The target was phage minor tail protein G from Aeromonas, or possibly one domain of it. Its binding site combined several helices with neighboring loops, offering hydrophobic side chains interspersed with polar and charged ones.

Target sequence: MSALIETRTLTLKGKGKSASVVVHQLNGLQLFDYQMALLSVEWPQVEGIADPLQQQKTLLTIQRLTFEMSLLLAAMGLNHNQPDLDVEQMKAWVLKNYPDSAHVLRIAMAVKELSGLAALAKEAASGEGNLEPVDPKKG

Starting design, an 86-residue minibinder: MLKKISKAIKKFKKAKDKIKDFDDLEDFIDDVVEEIAEEDDDDDDDDDEDELIQLRLILPVQLSQLYAQIKFGGGSSAAAYFLRLV

The two are predicted to dock like this:
Amino acid sequence: MSALIETRTLTLKGKGKSASVVVHQLNGLQLFDYQMALLSVEWPQVEGIADPLQQQKTLLTIQRLTFEMSLLLAAMGLNHNQPDLDVEQMKAWVLKNYPDSAHVLRIAMAVKELSGLAALAKEAASGEGNLEPVDPKKG
Amino acid sequence: MLKKISKAIKKFKKAKDKIKDFDDLEDFIDDVVEEIAEEDDDDDDDDDEDELIQLRLILPVQLSQLYAQIKFGGGSSAAAYFLRLV
Repeated sequence: MSALIETRTLTLKGKGKSASVVVHQLNGLQLFDYQMALLSVEWPQVEGIADPLQQQKTLLTIQRLTFEMSLLLAAMGLNHNQPDLDVEQMKAWVLKNYPDSAHVLRIAMAVKELSGLAALAKEAASGEGNLEPVDPKKG
Repeated sequence: MLKKISKAIKKFKKAKDKIKDFDDLEDFIDDVVEEIAEEDDDDDDDDDEDELIQLRLILPVQLSQLYAQIKFGGGSSAAAYFLRLV
């Protein structure tokens, strides 16, 4: 067990039950592998789609690609549970143990946050010096 | 969902001249996600929670790619910005 790895315990709620799962930050190789995989994704264009069927196909494509990247994050962040599995085997393990896609997405978000990959609001949304006057404390 | 992604792209295109660097883009993405979440609170829609999580995963990717296309014309230079945001 690494002395410096960041971890988080999630409570995932299903149908009348709940389960706890421990999520780890990505190590350095996992981080590079995730970033390379993300660069390989071809995201569809979302603008100028008049056809309702094509709109639905585009949405499902985006949702599938997002889920595939989230599954990769979950497989990496849960690999400590099955340290002998490679990443593809870990994806299968995750799909088997967490069949609800919402749970996989929650795990992936936690992995991103632990790994410093979250481009979300928390740090940027501190709001320092963008729109409002200023001082949170004083603030 | 697609409607909200398209709305976010439209807002980005109106604001693109104000988005001068990576930190501005991050702030913009956060503001758009919060705005979309605020709009959905008024509707009786029972899958808002899952949609919001999906948007928080999708929008950084989509807007980073669009930002890079506008600022650098695509290609490998865009990857550096993309890797920071996702």

Every structure and binding outcome described here was computed, and none was measured in an experiment.

At the start, the binder's third helix lay against target Trp43, Ile62, Gln63, Thr66, Leu105, Arg106 and Met109. Its first helix reached target Val46 and Glu47, and its fourth covered Gln35, Leu38 and Leu39. Each candidate was made from the working design, the best so far, and compared with it.

The first candidate changed binder Ala79 to Lys in the fourth helix, where the alanine rested on target Leu39. It was predicted to bind better and became the working design. The lysine formed a salt bridge with target Glu42, a plausible source of the gain. Elsewhere, binder Gln62 gained hydrogen bonds to the target loop at Pro44 and Gln45, and binder Asp50 met target Ala102, while the first helix lost its packing against Val46.

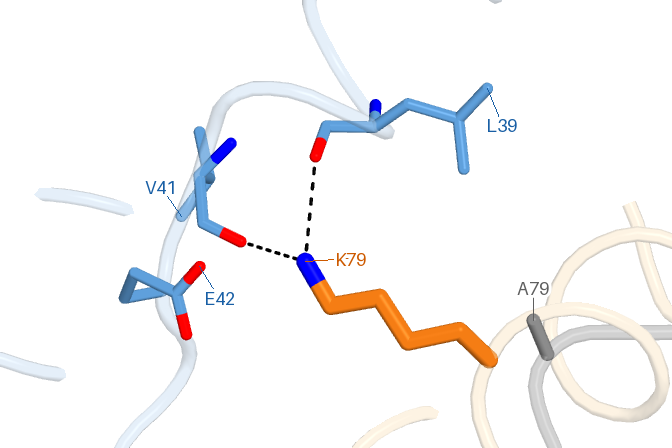
Binder Ala79 to Lys, with the old binder laid onto the new pose, showing the old side chain in gray, the new in orange and target Leu39, Val41 and Glu42 in blue. Only one of the repeated predictions is pictured each time, with dashes for its possible hydrogen bonds; the discussion ignores those that don't recur across predictions.

Binder Val61 to Ile enlarged a third-helix side chain that touched target Trp43. Predicted binding was about the same, and valine stayed. Isoleucine met the same tryptophan, suggesting room for an extra carbon but little benefit from it.

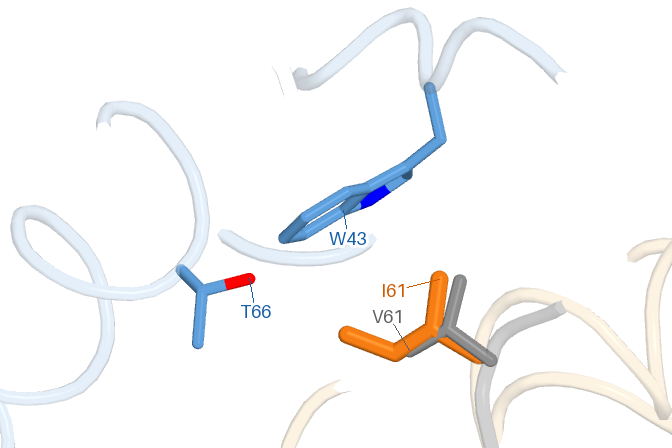
Binder Val61 to Ile, with target Trp43 and Thr66.

The next candidate paired binder Ile5 to Val with Gln54 to Glu. Ile5, in the first helix, only grazed target Val46 and Leu59, while Gln54, in the third, hydrogen-bonded to target Gln63. The pair was predicted to bind better, and both mutations were carried forward. Val5 remained peripheral, whereas Glu54 kept the hydrogen bond and also packed against target Gln63 and Leu105. Binder Leu57 lost contact with target Thr66. The glutamate's closer fit may have helped, but neither mutation was tested alone.

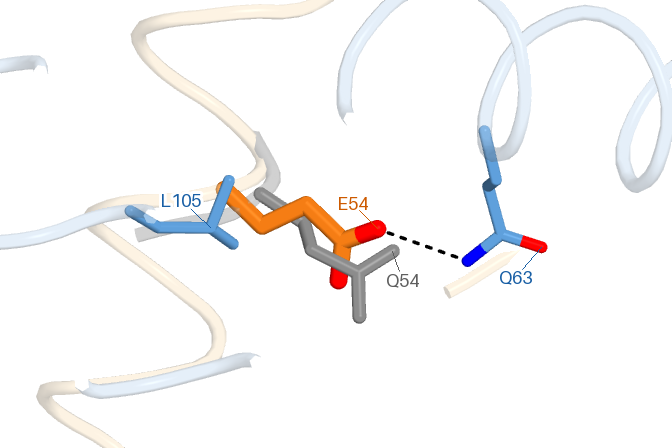
Binder Gln54 to Glu, with target Gln63 and Leu105.

Binder Asp46 to Glu came with Phe82 to Ile. Asp46, in the third helix, had no lasting target contact, and Phe82, in the fourth, lay against target Leu38 and Trp43. Predicted binding improved, so both entered the working design. Glu46 stayed clear of the target, and Ile82 retained only Leu38. A smaller aliphatic side chain might have suited that patch, though the contacts did not establish which mutation mattered.

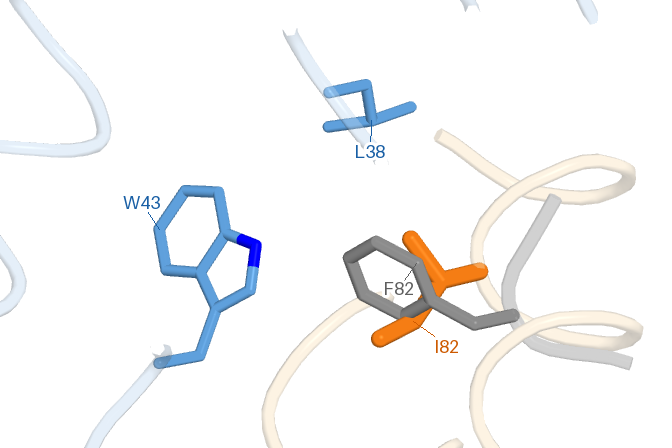
Binder Phe82 to Ile, with target Leu38 and Trp43.

Binder Gln65 to Met altered a third-helix residue that both leaned on target Trp43 and hydrogen-bonded to its backbone. This candidate was predicted to bind far worse and could not be placed reliably on the target. Methionine is similar in size to glutamine but its side chain cannot donate a hydrogen bond, so the loss of that bond was a likely cause.

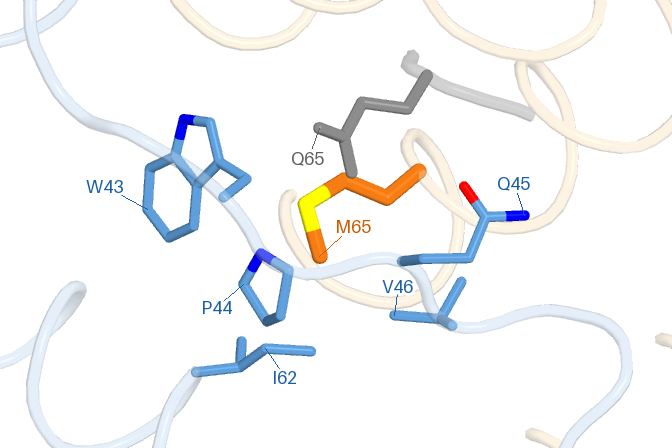
Binder Gln65 to Met, with target Trp43, Pro44, Gln45, Val46 and Ile62.

Also in the third helix, binder Arg56 to Lys was combined with Leu66 to Tyr. The arginine touched target Lys122, and the leucine touched target Glu47. The prediction was for worse binding. Lys56 met target Met109 instead, Tyr66 stayed on Glu47, and binder Leu57 regained target Thr66. Lysine may have lacked arginine's reach, but the bulkier tyrosine could also have been responsible.

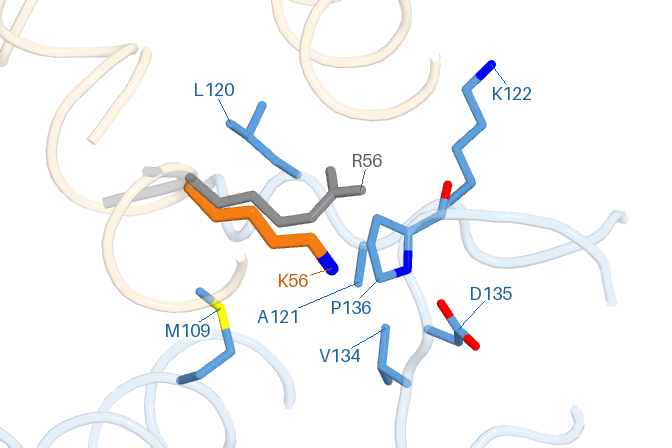
Binder Arg56 to Lys, with target residues including Met109, Leu120, Ala121 and Lys122.

Binder Asp50 to Val replaced a third-helix residue that sat against target Ala102 and formed a salt bridge with target Arg106. It was predicted to bind worse. Valine kept the Ala102 contact but could not pair with the arginine's charge, which probably explained the decline. Nearby, binder Glu54 lost target Leu105, and binder Leu57 replaced Ile58 against target Thr66.

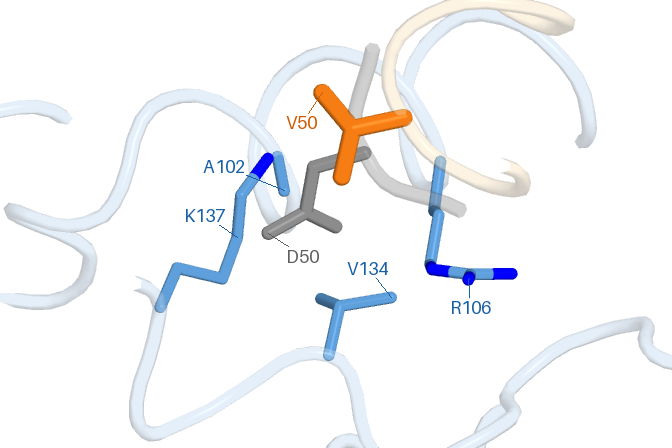
Binder Asp50 to Val, with target residues including Ala102 and Arg106.

Another candidate joined binder Ser6 to Leu, at a first-helix position with no regular target partner, with Gln65 to Met, at the residue bonded to the backbone of target Trp43. Predicted binding was far worse, and no dependable arrangement of the complex emerged. The methionine had done this alone, so little could be learned about Leu6.

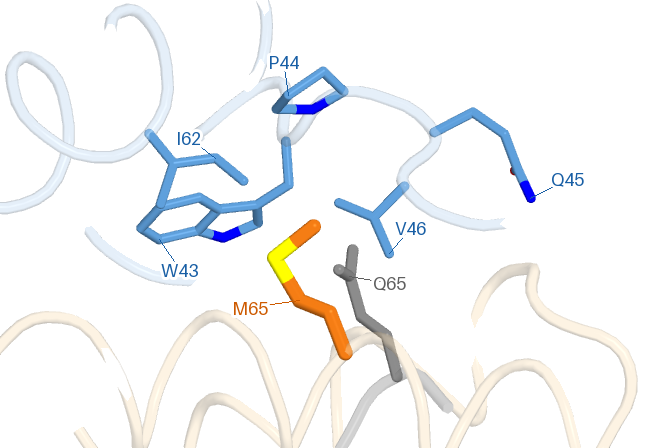
Binder Gln65 to Met, with target Trp43 through Val46 and Ile62.

Binder Gln69 to Ile changed a third-helix residue that merely brushed target Gln45. The candidate was predicted to bind far worse, with its position on the target uncertain. So light a contact did not explain so large a loss. One possibility was that a branched, nonpolar side chain fitted poorly beside the polar loop.

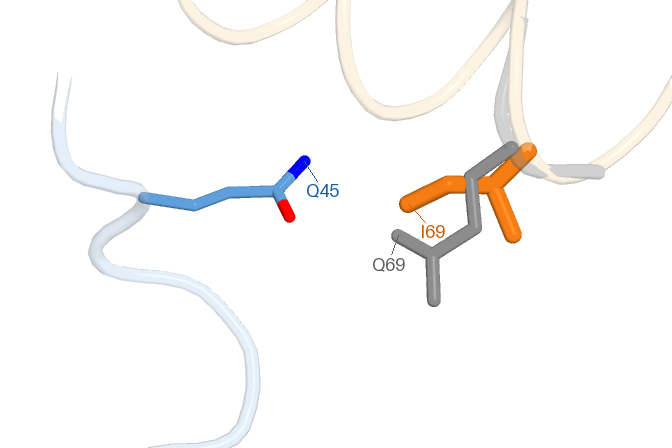
Binder Gln69 to Ile, laid onto the earlier design's pose, with target Gln45.

Binder Phe22 to Val was tried alongside Val61 to Ile. Phe22, in the second helix, made no sustained target contact, while Val61 touched target Trp43. Together they were predicted to bind worse. Val22 remained off the interface, Ile61 kept Trp43, and binder Leu57 regained target Thr66. Because Ile61 alone had been neutral, suspicion fell on losing the phenylalanine, whose ring may have supported the binder's own fold.

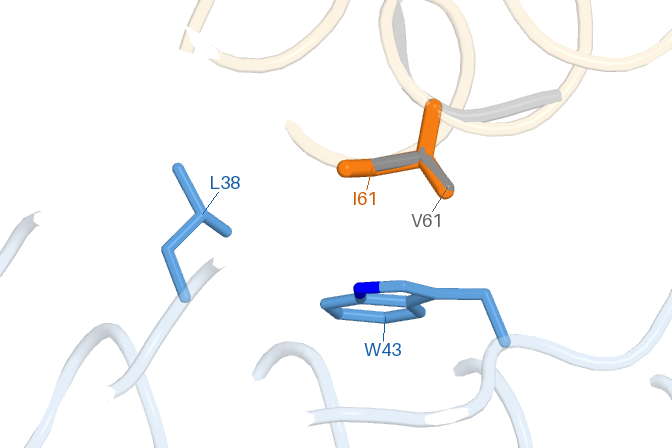
Binder Val61 to Ile, with target Leu38 and Trp43.

Binder Asp50 to Val then returned with Ala80 to Ile. Asp50 engaged target Ala102 and Arg106, whereas Ala80, in the fourth helix, had no consistent partner. Binding was predicted to be worse. Val50 kept only Ala102, and Ile80 added no contact. Binder Leu57 traded target Leu105 and Met109 for Thr66, binder Glu54 lost its packing against target Gln63, and binder Gln69 gained a hydrogen bond to target Gln45. The missing salt bridge again offered the simplest explanation.

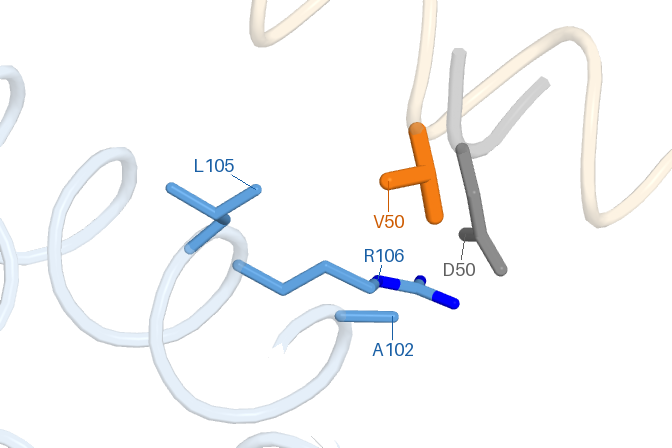
Binder Asp50 to Val, with target Ala102, Leu105 and Arg106.

Binder Ile53 to Met changed a third-helix residue lying against target Arg106. Far worse binding was predicted, and the complex had no trustworthy pose. Both side chains are hydrophobic, so isoleucine's compact, branched shape probably supplied a fit that flexible methionine could not.

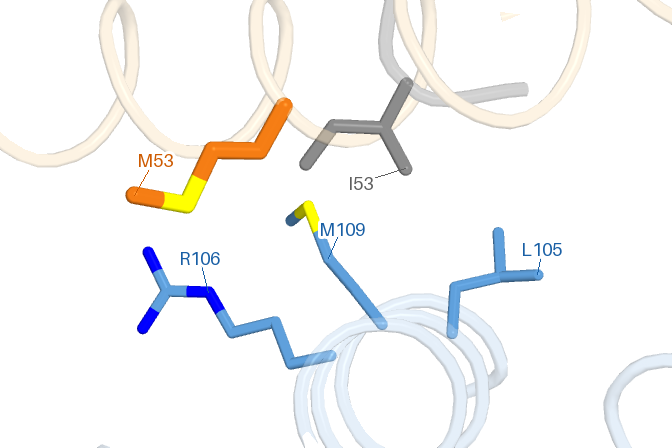
Binder Ile53 to Met, with target Leu105, Arg106 and Met109.

Next came binder Lys13 to Asp with Leu83 to Ile. Lys13, in the first helix, formed a salt bridge with target Glu47, and Leu83, in the fourth, contacted target Gln35 and Leu39. This combination was predicted to bind worse. Asp13 no longer engaged the target, while Ile83 kept leucine's partners. Reversing the charge near Glu47 seemed the likelier cause, although it was not isolated.

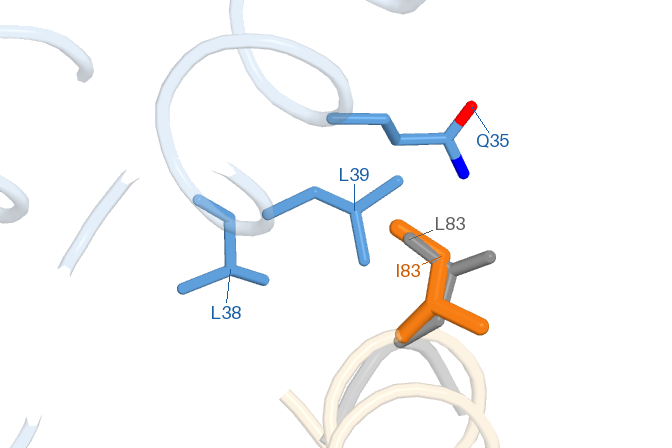
Binder Leu83 to Ile, with target Gln35, Leu38 and Leu39.

Binder Val61 to Leu and Gln65 to Met together altered residues that touched target Trp43, the glutamine also bonding to its backbone. The candidate was predicted to bind far worse and found no convincing placement. This matched the other Met65 candidates, leaving the effect of Leu61 unknown.

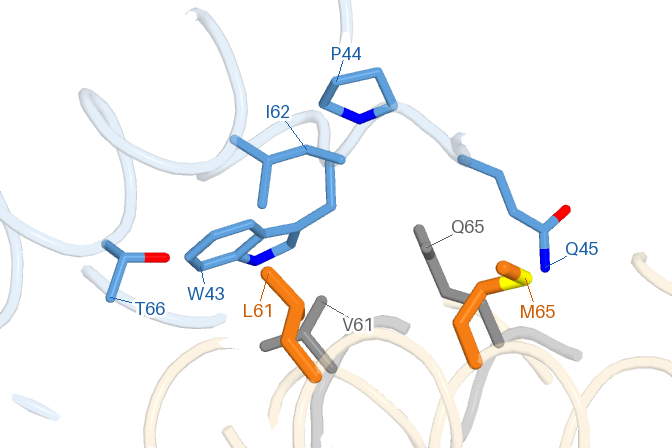
Binder Val61 to Leu and Gln65 to Met, laid onto the earlier design's pose, with target Trp43, Pro44, Gln45, Ile62 and Thr66.

Binder Arg56 to Trp put an aromatic side chain where arginine had rested on target Lys122. Predicted binding became far worse. No reliable contacts could be read, but either the rigid bulk or the lost charge might have been responsible.

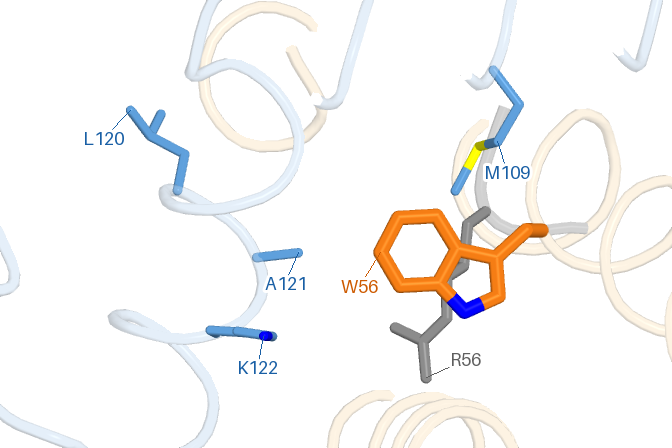
Binder Arg56 to Trp, with target Met109, Leu120, Ala121 and Lys122.

Binder Arg56 to Ile gave that same neighbor of target Lys122 a short, branched side chain. It too was predicted to bind far worse, without a well-defined pose. Bulk alone therefore seemed an inadequate explanation. Together with the milder loss in the lysine candidate, this suggested a preference for a long, positively charged residue, although contact with a target lysine did not explain why that charge would help.

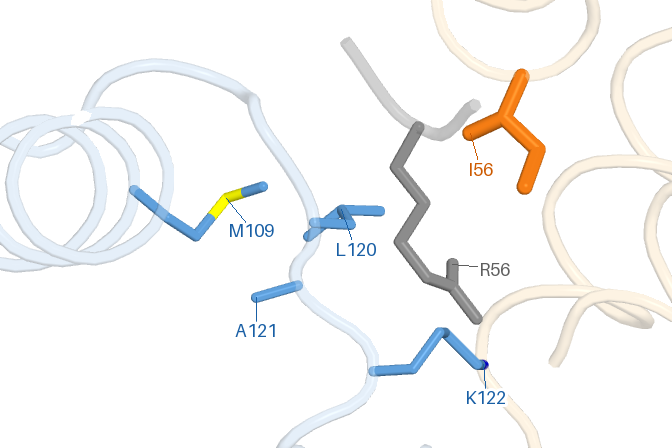
Binder Arg56 to Ile, laid onto the earlier design's pose, with target Met109, Leu120, Ala121 and Lys122.

Binder Ile82 to Leu moved the branch point of a side chain touching target Leu38. Predicted binding was essentially unchanged, and isoleucine was retained. Leucine only skimmed target Leu38 and Trp43, suggesting that this position tolerated some variation in shape.

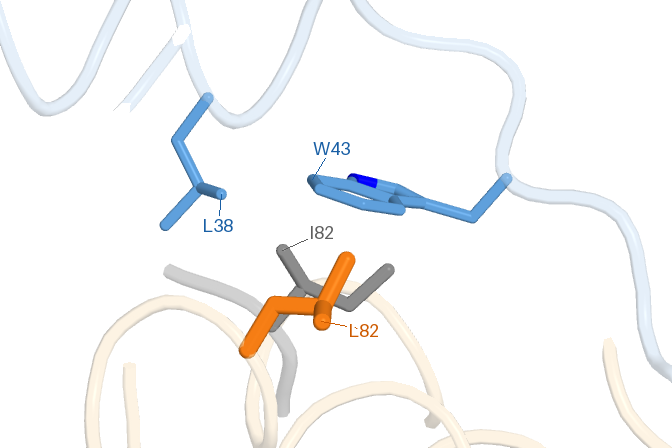
Binder Ile82 to Leu, with target Leu38 and Trp43.

Binder Gln65 to Lys was paired with Ile82 to Phe, changing the backbone partner of target Trp43 and the neighbor of target Leu38. The pair was predicted to bind worse. Lys65 kept the hydrogen bond and the Trp43 packing and also reached target Gln45, to which binder Gln69 now bonded. Phe82 touched Leu38 and Trp43 again. Lysine's ability to donate a hydrogen bond may explain why the loss was smaller than with methionine, but either mutation could have caused the decline.

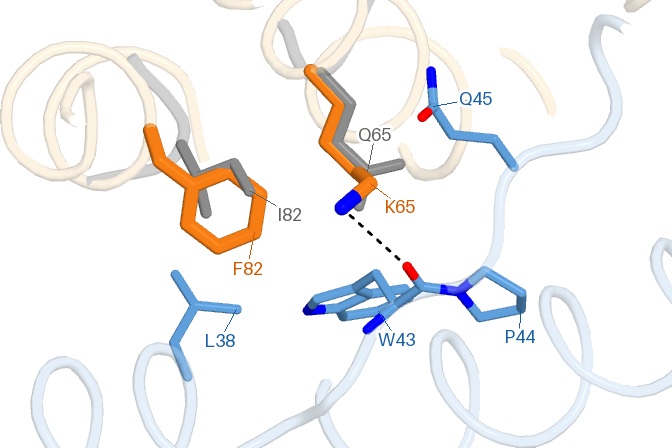
Binder Gln65 to Lys and Ile82 to Phe, with target Leu38, Trp43, Pro44 and Gln45.

Binder Leu83 to Met replaced the branched side chain against target Gln35 and Leu39 with an unbranched one. It was predicted to bind far worse. Methionine retained only Leu39, and distant contacts also suffered: binder Ile9 and Glu54 lost their packing against target Glu47 and Gln63, respectively, and binder Gln62 lost a hydrogen bond to the backbone of target Val46. Leucine may thus have helped seat the whole binder.

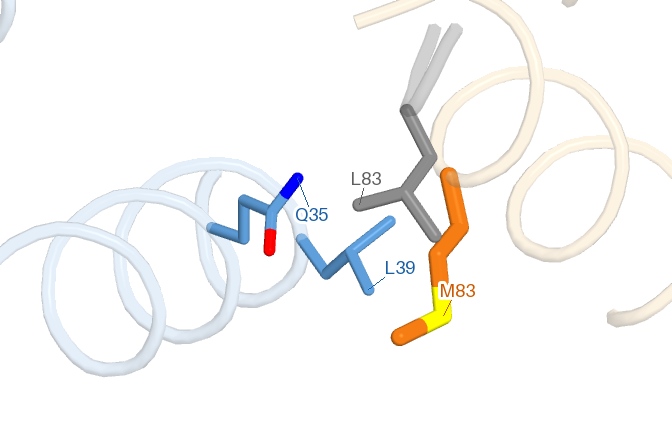
Binder Leu83 to Met, with target Gln35 and Leu39.

The best design overall was the fourth candidate, carrying Ile5 to Val, Asp46 to Glu, Gln54 to Glu, Ala79 to Lys and Phe82 to Ile. It was predicted to bind far better than the starting design, with a confidently modelled interface.

Final sequence: MLKKVSKAIKKFKKAKDKIKDFDDLEDFIDDVVEEIAEEDDDDDDEDDEDELIELRLILPVQLSQLYAQIKFGGGSSAKAYILRLV

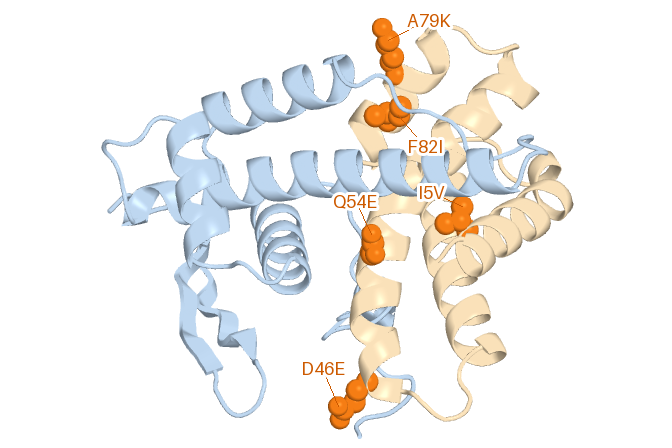
The whole final complex, with the target in pale blue, the binder in pale orange and side chains that differ from the start as orange spheres.

The predictions favored an interface centered on the binder's third helix. Branched hydrophobic residues at binder positions 53, 57, 58 and 61 covered target Arg106, Leu105, Met109, Ile62, Thr66 and Trp43. Binder Gln62 and Gln65 hydrogen-bonded to the target's loop backbone, and Glu54 to target Gln63. Complementary charges surrounded this packing, with binder Glu49 and Asp50 facing target Arg106 and binder Lys13 facing target Glu47. On the fourth helix, the predictions favored leucine at 83, isoleucine or leucine at 82, and lysine at 79, although in the final model that lysine lay against target Leu39 without its earlier salt bridge.

They argued against methionine at binder positions 53, 65 and 83, and against the hydrophobic replacements tried for Asp50, Arg56 and Gln69. Less directly, they also favored keeping the charge of binder Lys13 and the ring of binder Phe22, even though that ring lay outside the interface.